An arginine on a strand of the target, a DUF4440 domain-containing protein from Pseudomonas, stood out in the site: it formed salt bridges with both an aspartate and a glutamate of the starting antibody Fv. Near it lay a helical surface rich in leucine and a loop bearing a glutamate. All structures here were modeled, and every statement about binding is a prediction drawn from those models rather than a measurement.

Target: MELSDHLLMLERQLQQAEVRADRQLLDALLADDFLEFGASGGRWNKAQVLQSLPQQDFIERSISEFSLQPLAADLAQVTYLCHNAAAGGRAAGSAWRSSLWRCREGRWQMLFHQGTPRPGA

Starting design: VH: QVQLVQSGAEVKKPGSSVKVSCKASGYTKTAYDISWVRQAPGQGLEYLGYIFPGLGETNYNEKFKGRVTITADKSTSTAYMELSSLRSEDTAVYYCARDGDPTGSYHLFDVWGQGTMVTVSS VL: DVVMTQSPLSLPVTLGQPASISCRSSQSLLLDNGEASLNWFQQRPGQSPRRLIYKGSNRDSGVPDRFSGSGSGTDFTLKISRVEAEDVGVYYCMQRLQLPFTFGQGTKLEIK

Modelled complex:
């Protein structure tokens, strides 16, 4: 499996309701030094994500315009457009996303994630 | 205690495929990798690849050029390794082993299956 | 691929005497936390491999204290302080730093 396909699969796993509700699977996908600047302006570390994400209402998401930039043998940047489905009273929206993934002992984990909401999203 | 129990010995012809099973007992989580290693008669150990059943994540040794497929069935706690386009040099004992997990567990090949002899002969 | 080289490949030892097995990697196996991504395995005749040492120097539960692992970076040693009859078998080192994980050639330990 090419690295691009592998990291796209992992990004999609993080968008699945089952994974987002499972602390062990989240722990497996996130590096211990994980940092996120969320699309709504929050700053989150791994412990905060593991505690808060299962408590959040699920929003169906999809990915387009996925691109991978290898930075080193064990480090890659991915970028994509994330689409959020409309849910409840919330309108559909989109955000640009970027992530850094780091490989240790043959396993890729997300080290960094950032969302930038799009105007009119 | 945790045990990995593999399917029985197989005799195969060149060009065919073999699928070896590895069932975990005494093990209730899918948080560990299952890795596959083989050993030709009188020879050393060779890594094939792994699956992390919780995410369906797999990685393979490129030496096998897409001939290896590793899968898992979480409902039965069973992993499978399929090797296609068999050659006589694929004659070996095939082992599964419990490997590390992405959460930093130190299991790291700590439990091995009993091995499955696969003989490829015409 | 990381190449793992064991020495010696054949090790006849007198019962009760020490034994030492060397393993060298083609690149550093150092992890971020200072441990090494190196395991040692014993394979007794007709059996599956059994882990003895993980991450360079950590002895598994149930492994006799006469077994010890040491070394760092690229050079590692498995020592048996006093060889017993049950120690007969083949010993392998393995790096687990990067895929594909690779093993040394094995060291066959025999009683003289």
């Amino acid at each position: 499996m090419e690295l691009s396909d592998h990291l796209l699969m992992l990004e999609r796993q993080l968008q699945q309701a089952e994974v987002r509700a499972d602390r062990q699977l989240l722990d497996a996908l996130l590096a211990d030094d994980f940092l996120e600047f969320g699309a709504s302006g929050g700053r989150w570390n791994k412990a905060q994500v593991l505690q808060s994400l299962p408590q959040q209402d699920f929003i169906e998401r999809s990915i387009s315009e996925f691109s991978l930039q290898p930075l080193a043998a064990d480090l890659a940047q991915v970028t994509y457009l994330c689409h959020n489905a409309a849910a409840g009273g919330r309108a559909a929206g989109s955000a640009w996303r970027s992530s850094l993934w780091r490989c240790r002992e043959g396993r890729w984990q997300m080290l960094f994630h950032q969302g930038t909401p799009r105007p009119g999203a | 205690q945790v045990q990995l129990v593999q399917s029985g010995a197989e005799v195969k012809k060149p060009g065919s495929s073999v699928k070896v099973s590895c069932k975990a007992s005494g093990y209730t989580k899918t948080a560990y990798d299952i890795s596959w290693v083989r050993q030709a008669p009188g020879q050393g150990l060779e890594y094939l690849g792994y699956i992390f059943p919780g995410l369906g994540e797999t990685n393979y040794n490129e030496k096998f050029k897409g001939r290896v497929t590793i899968t898992a069935d979480k409902s039965t706690s069973t992993a499978y390794m399929e090797l296609s386009s068999l050659r006589s040099e694929d004659t070996a004992v095939y082992y599964c082993a419990r490997d590390g997990d992405p959460t930093g567990s130190y299991h790291l090949f700590d439990v091995w299956g009993q091995g499955t002899m696969v003989t490829v002969s015409s | 691929d990381v190449v793992m080289t064991q020495s010696p490949l054949s090790l006849p030892v007198t019962l009760g005497q020490p034994a030492s097995i060397s393993c060298r990697s083609s690149q550093s196996l150092l992890l971020d936390n200072g441990e090494a991504s190196l395991n040692w395995f014993q394979q007794r005749p007709g059996q599956s491999p059994r882990r003895l040492i993980y991450k360079g120097s950590n002895r598994d539960s149930g492994v006799p204290d006469r077994f010890s692992g040491s070394g760092s970076g690229t050079d590692f040693t498995l020592k048996i302080s006093r060889v017993e009859a049950e120690d007969v078998g083949v010993y392998y080192c393995m790096q687990r730093l990067q895929l594909p994980f690779t093993f040394g050639q094995g060291t066959k330990l025999e009683i003289k």

Numbering ran sequentially along each chain, with no antibody scheme applied. The heavy chain met the target's helices and that arginine, R107, while the light chain met target R104, E105 and G106.

Trial 1 combined heavy-chain G54N + light-chain R96F. The glycine, in CDR-H2, had grazed target L25, and the arginine, in CDR-L3, had formed a salt bridge with target E105. Computed binding went down sharply. The variant could not be placed reliably on the target, so the cause was uncertain: phenylalanine could not keep the charge pair, and asparagine may have crowded a spot suited to glycine.

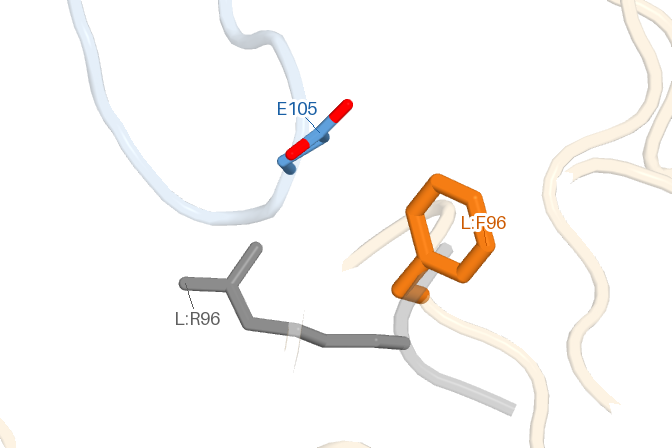
Light-chain R96F is shown beside target E105, with the old side chain in gray, the new one in orange and the target in blue. The close-ups each come from a single predicted structure, whose polar contacts are dashed; the text follows the consensus of the predictions, so the two can differ.

Trial 2 made heavy-chain K29H + heavy-chain F52G + light-chain L31N. The lysine had brushed target Q24, the phenylalanine had rested on target L25 and A28, and the leucine had lain against target E105. This variant was predicted to bind far worse than the start, and no dependable pose emerged. Stripping an aromatic ring from a nonpolar patch was a plausible cause, though the swaps were not separated.

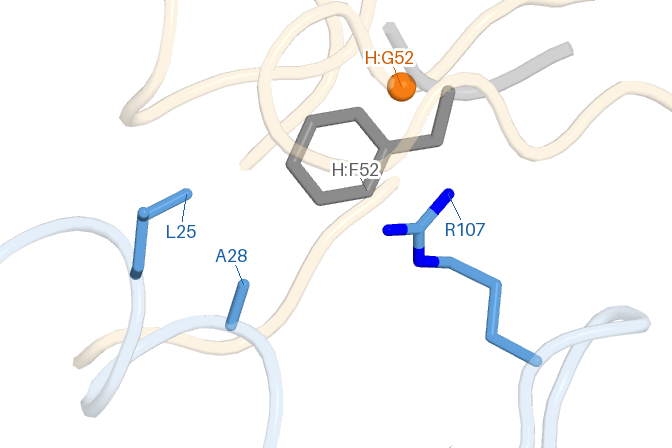
Heavy-chain F52G is shown with target L25, A28 and R107.

Trial 3 tested heavy-chain T103S in CDR-H3, where threonine had sat against target D27. Predicted binding was about the same, and the starting design was kept. Serine reached D27 only lightly, which suggested that the threonine's methyl group added little.

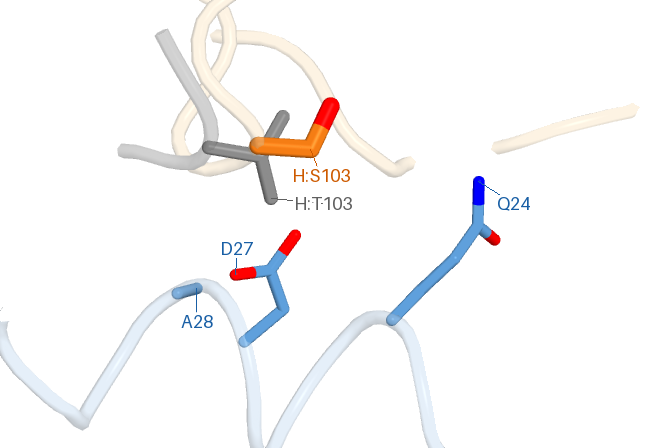
Heavy-chain T103S is shown with target Q24, D27 and A28.

Trial 4 made the single swap heavy-chain G54D, at the glycine skimming target L25. The result was expected to be a much weaker binder. Its contacts could not be determined, but a carboxylate would be a poor neighbor for leucine, and the loop may have needed glycine's small size or backbone freedom.

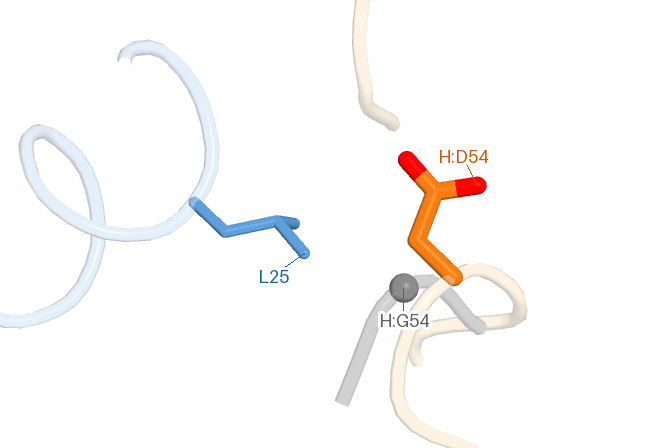
Heavy-chain G54D is shown beside target L25.

Trial 5 made heavy-chain K29Q + L55H + E57L. K29 had only just reached target Q24. L55 had nestled among target Q13, V19, L25 and L29, with a backbone hydrogen bond to Q13. E57 had lain along target H6, M9 and L10, hydrogen-bonding to H6 and pairing with R107. Together the swaps were predicted to destabilize the complex severely, and they left no trustworthy pose. A polar ring in a greasy hollow and the loss of a salt bridge could each have contributed.

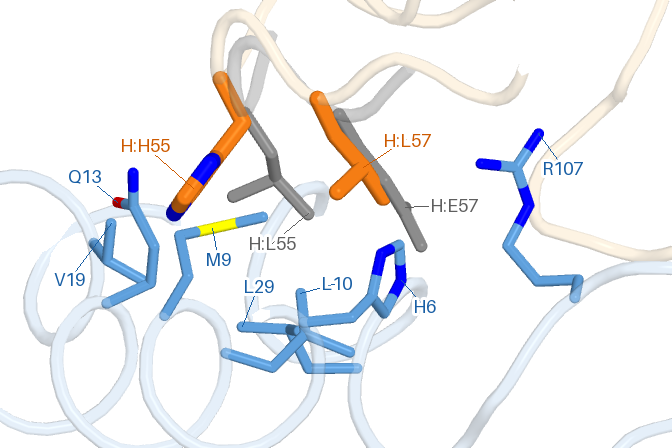
Heavy-chain L55H + E57L are laid onto the earlier pose among target H6, M9, L10, Q13, V19, L29 and R107.

Trial 6 tried heavy-chain E57A alone, trimming the glutamate that linked target H6 and R107. Predicted binding was much weaker, with no clear placement on the target. Alanine offered neither the charge nor the reach along M9 and L10. Since the earlier leucine also lacked a carboxylate, that group seemed important.

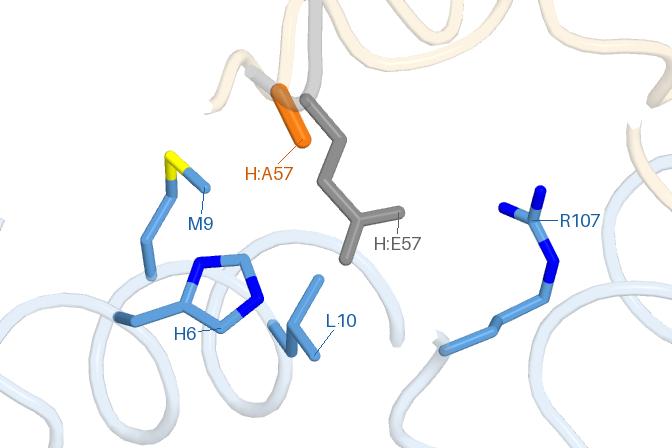
Heavy-chain E57A is shown with target H6, M9, L10 and R107.

Trial 7 joined heavy-chain E57Y + heavy-chain T103L + light-chain D32W. The glutamate had paired with target R107, the threonine had touched target D27, and the aspartate had paired with target R104. Computed binding went far down, and the model gave no usable contacts. Replacing both acids with bulky aromatics probably deprived the target's arginines of partners, although no single swap could be blamed.

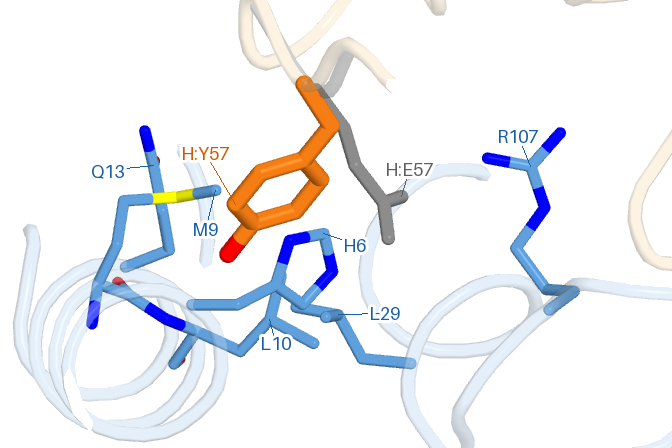
Heavy-chain E57Y is overlaid on the earlier pose with target H6, M9, L10, Q13, L29 and R107.

Trial 8 made heavy-chain T30S in CDR-H1, where threonine had held no steady contact with the target. The variant was predicted to bind better and became the best design so far. Serine hydrogen-bonded to target D22, and elsewhere light-chain R96 gained a hydrogen bond to the backbone of target E105. Dropping the methyl group may have let the hydroxyl turn toward D22.

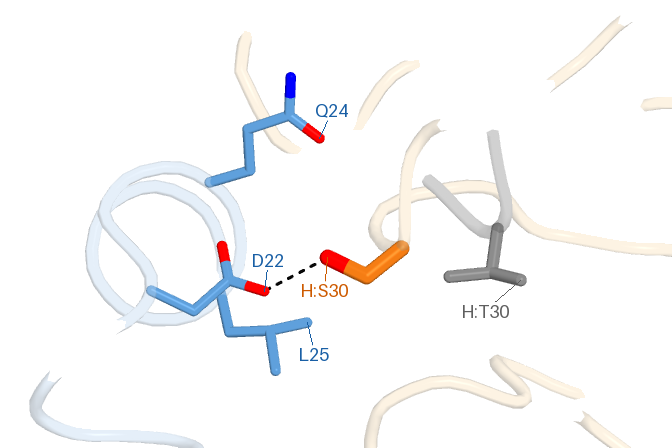
Heavy-chain T30S is shown with target D22, Q24 and L25.

Trial 9 added heavy-chain K29F + heavy-chain D33E + light-chain L97F to that design. The lysine now rested against target Q24, the aspartate paired with target R107, and the leucine shared a backbone-to-backbone hydrogen bond with target E105. Predicted binding was far weaker, and the pose was unresolved. Glutamate kept the charge but might have overshot R107, and either new ring might have fitted poorly.

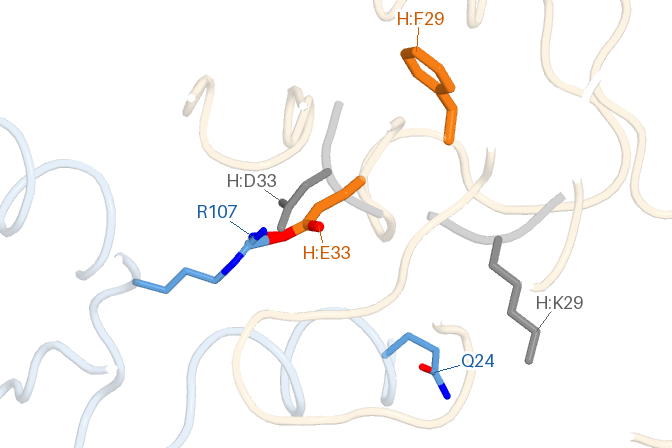
Heavy-chain K29F + D33E are shown with target Q24 and R107.

Trial 10 tested heavy-chain L55D, at the leucine seated among target Q13, V19, L25 and L29. The swap was predicted to destabilize the complex greatly. No reliable structure resulted, but the likely cost was forcing a charge into a mostly hydrophobic hollow while giving up leucine's packing.

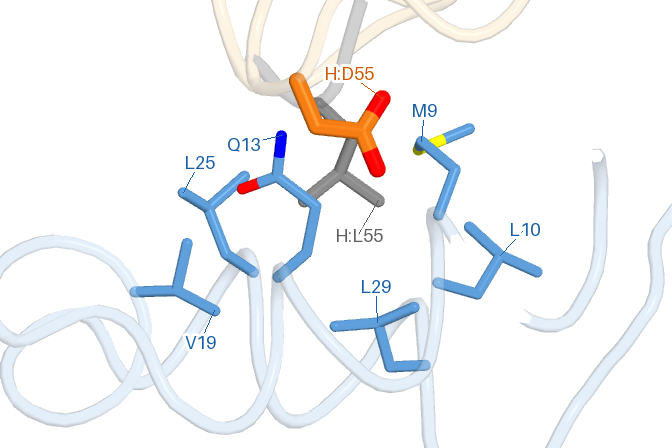
Heavy-chain L55D is laid onto the earlier pose among target M9, L10, Q13, V19, L25 and L29.

Trial 11 paired heavy-chain G54E + light-chain R96L. The glycine had lain at the edge of target L25. The arginine had hydrogen-bonded to the backbone of target E105 while sitting near the like charge of target R107. This variant was expected to be a far weaker binder and had no convincing pose. Any relief from repulsion was apparently outweighed. Every variant replacing heavy-chain G54 had fared badly, so the part played by light-chain R96 remained unclear.

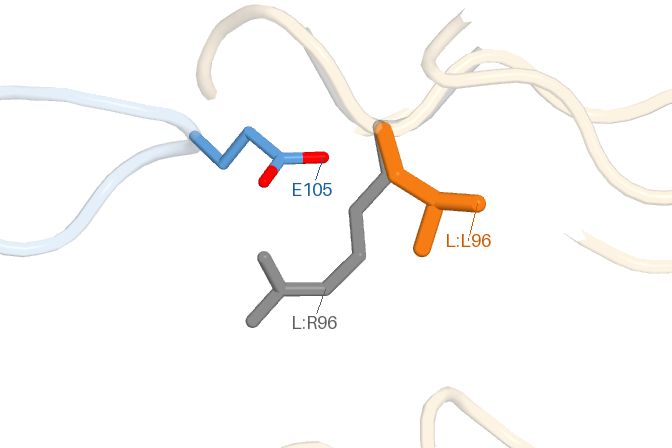
Light-chain R96L is overlaid on the earlier pose beside target E105.

Trial 12 took heavy-chain K29F by itself, replacing the lysine that leaned on target Q24. Computed binding went down steeply, and the variant could not be positioned with confidence. This swap alone could have accounted for trial 9. The modest Q24 contact hardly explained so large a loss; perhaps the rigid ring disturbed CDR-H1.

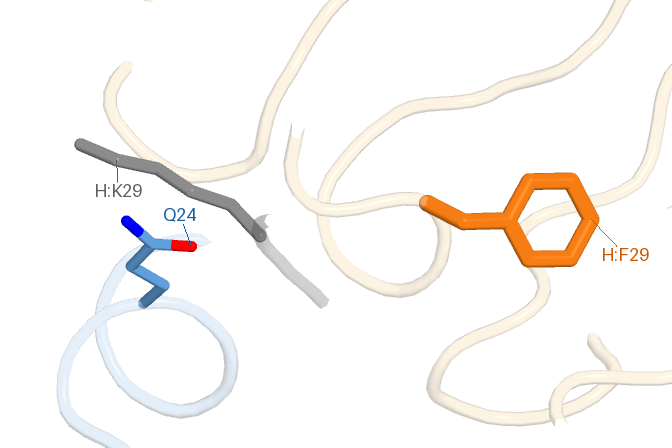
Heavy-chain K29F is laid onto the earlier pose beside target Q24.

Trial 13 made heavy-chain G104S, at a CDR-H3 glycine with no lasting target contact. Computed binding was essentially unchanged, and the swap was not kept. Serine found no steady partner either. Heavy-chain F52 gained contact with target R107 while light-chain R96 lost its hydrogen bond to the target E105 backbone, shifts that may have been minor or offsetting.

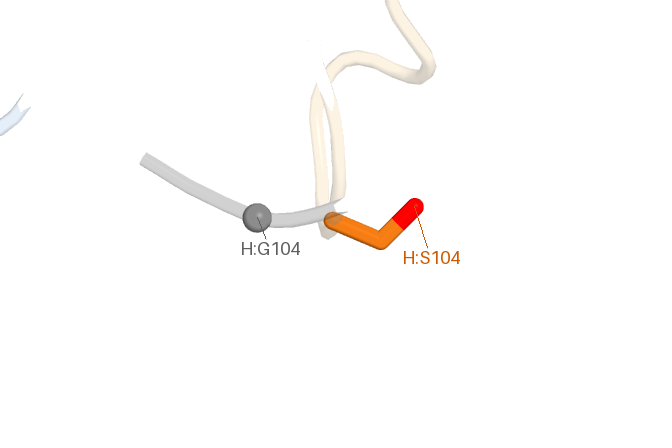
Heavy-chain G104S is shown with no target residue near enough to draw.

Trial 14 altered CDR-H2 with heavy-chain F52T + L55Y + G56F. F52 had covered target L25 and A28, L55 had filled the neighboring hollow, and G56 had grazed target M9. The variant was predicted to bind much worse than the best design so far and yielded no firm pose. Shrinking one side chain while enlarging two others probably spoiled the loop's fit to the helices.

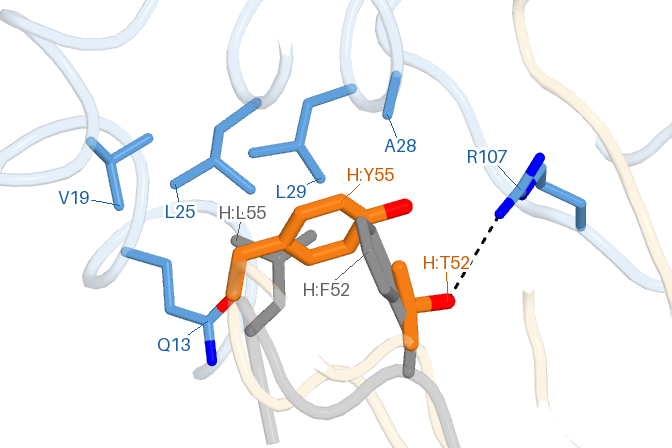
Heavy-chain F52T + L55Y are shown with target Q13, V19, L25, A28, L29 and R107.

Trial 15 isolated light-chain L97F, where the leucine's backbone had bonded to that of target E105. Predicted binding held about level, and the best design so far still carried only heavy-chain T30S. Phenylalanine made glancing contact with target E105 and G106, and the hydrogen bonds from light-chain positions 96 and 97 to the E105 backbone disappeared. Those bonds therefore seemed dispensable.

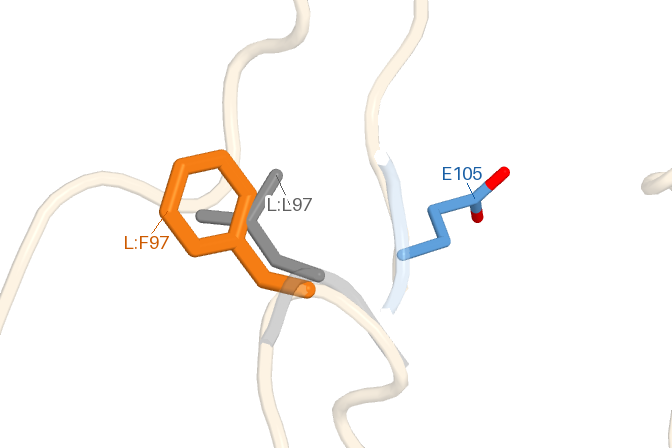
Light-chain L97F is shown beside target E105.

Trial 16 made heavy-chain G100N + Y106S in CDR-H3, where neither residue had touched the target consistently. Computed binding went up, and both swaps were carried forward. N100 lightly touched target R107, S106 had no steady contact, and light-chain R96 lost its hydrogen bond to the target E105 backbone. These contacts did little to explain the gain, which may have come from a change in loop shape.

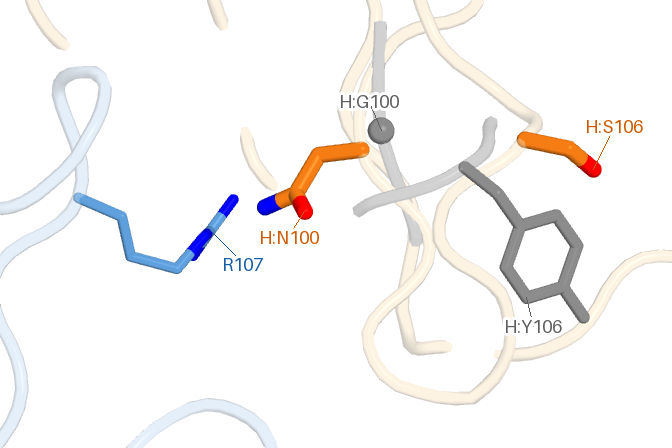
Heavy-chain G100N + Y106S are shown with target R107.

Trial 17 added heavy-chain D101P + light-chain L97F + light-chain F101Y. The aspartate had lacked a steady target contact, the leucine had bonded backbone to backbone with target E105, and the phenylalanine had rested against E105. The set was predicted to stabilize the complex and was kept. Light-chain Y101 hydrogen-bonded to the E105 backbone, light-chain F97 brushed target E105 and G106, and heavy-chain P101 had no steady contact. Elsewhere, heavy-chain S30 gained a hydrogen bond to target Q24, and heavy-chain Y50 both bonded to and pressed against target R107. The new hydroxyl and a stiffer CDR-H3 were both plausible contributors, but neither was tested alone.

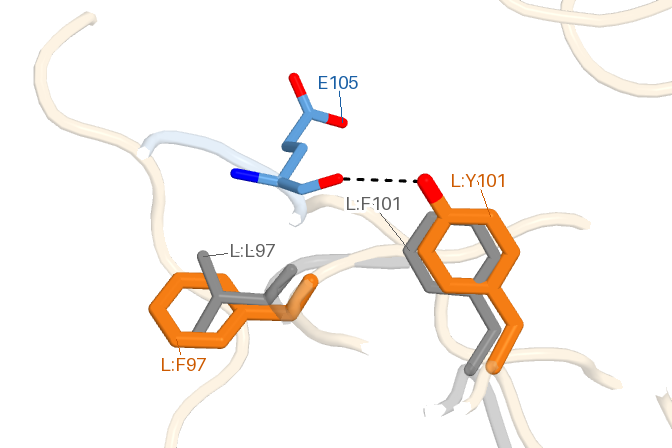
Light-chain L97F + F101Y are shown beside target E105.

That design was the best overall and was predicted to bind far better than the start. It carried heavy-chain T30S + G100N + D101P + Y106S and light-chain L97F + F101Y.

Final design: VH: QVQLVQSGAEVKKPGSSVKVSCKASGYTKSAYDISWVRQAPGQGLEYLGYIFPGLGETNYNEKFKGRVTITADKSTSTAYMELSSLRSEDTAVYYCARDNPPTGSSHLFDVWGQGTMVTVSS VL: DVVMTQSPLSLPVTLGQPASISCRSSQSLLLDNGEASLNWFQQRPGQSPRRLIYKGSNRDSGVPDRFSGSGSGTDFTLKISRVEAEDVGVYYCMQRFQLPYTFGQGTKLEIK

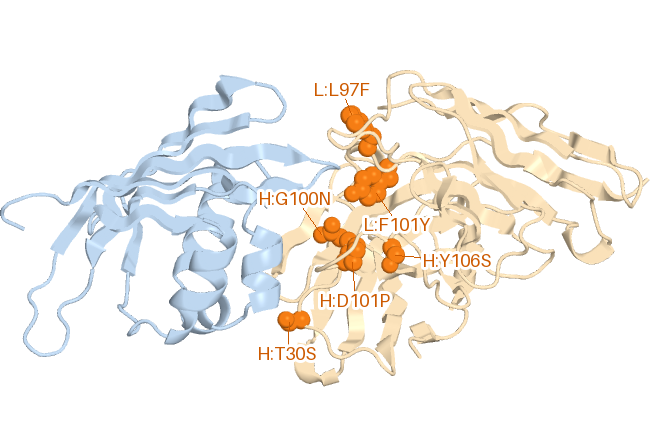
The whole final complex is shown with the target in pale blue, the binder in pale orange and the side chains that differ from the start as orange spheres.

The predictions favored a binder that surrounded target R107 with acidic and polar groups: heavy-chain D33 and E57 for salt bridges, with Y50 and N100 alongside. Of these, only E57 was probed by a single swap. On the target's helices they favored nonpolar side chains, with heavy-chain F52 over L25 and A28 and heavy-chain L55 among V19, L25 and L29, plus glycine at heavy-chain 54 and a small hydroxyl at heavy-chain 30 for target D22. At target R104 and E105, the best model used complementary charges from light-chain D32 and R96 and hydrogen bonds from light-chain S37 and Y101.

The predicted gains came from swaps around this core that left it intact. The changes to avoid were an acid at heavy-chain 54 or 55, loss of the glutamate at heavy-chain 57 and phenylalanine in place of the lysine at heavy-chain 29. Shrinking heavy-chain F52 or removing the light-chain charges also looked unfavorable, though that evidence came only from combined swaps.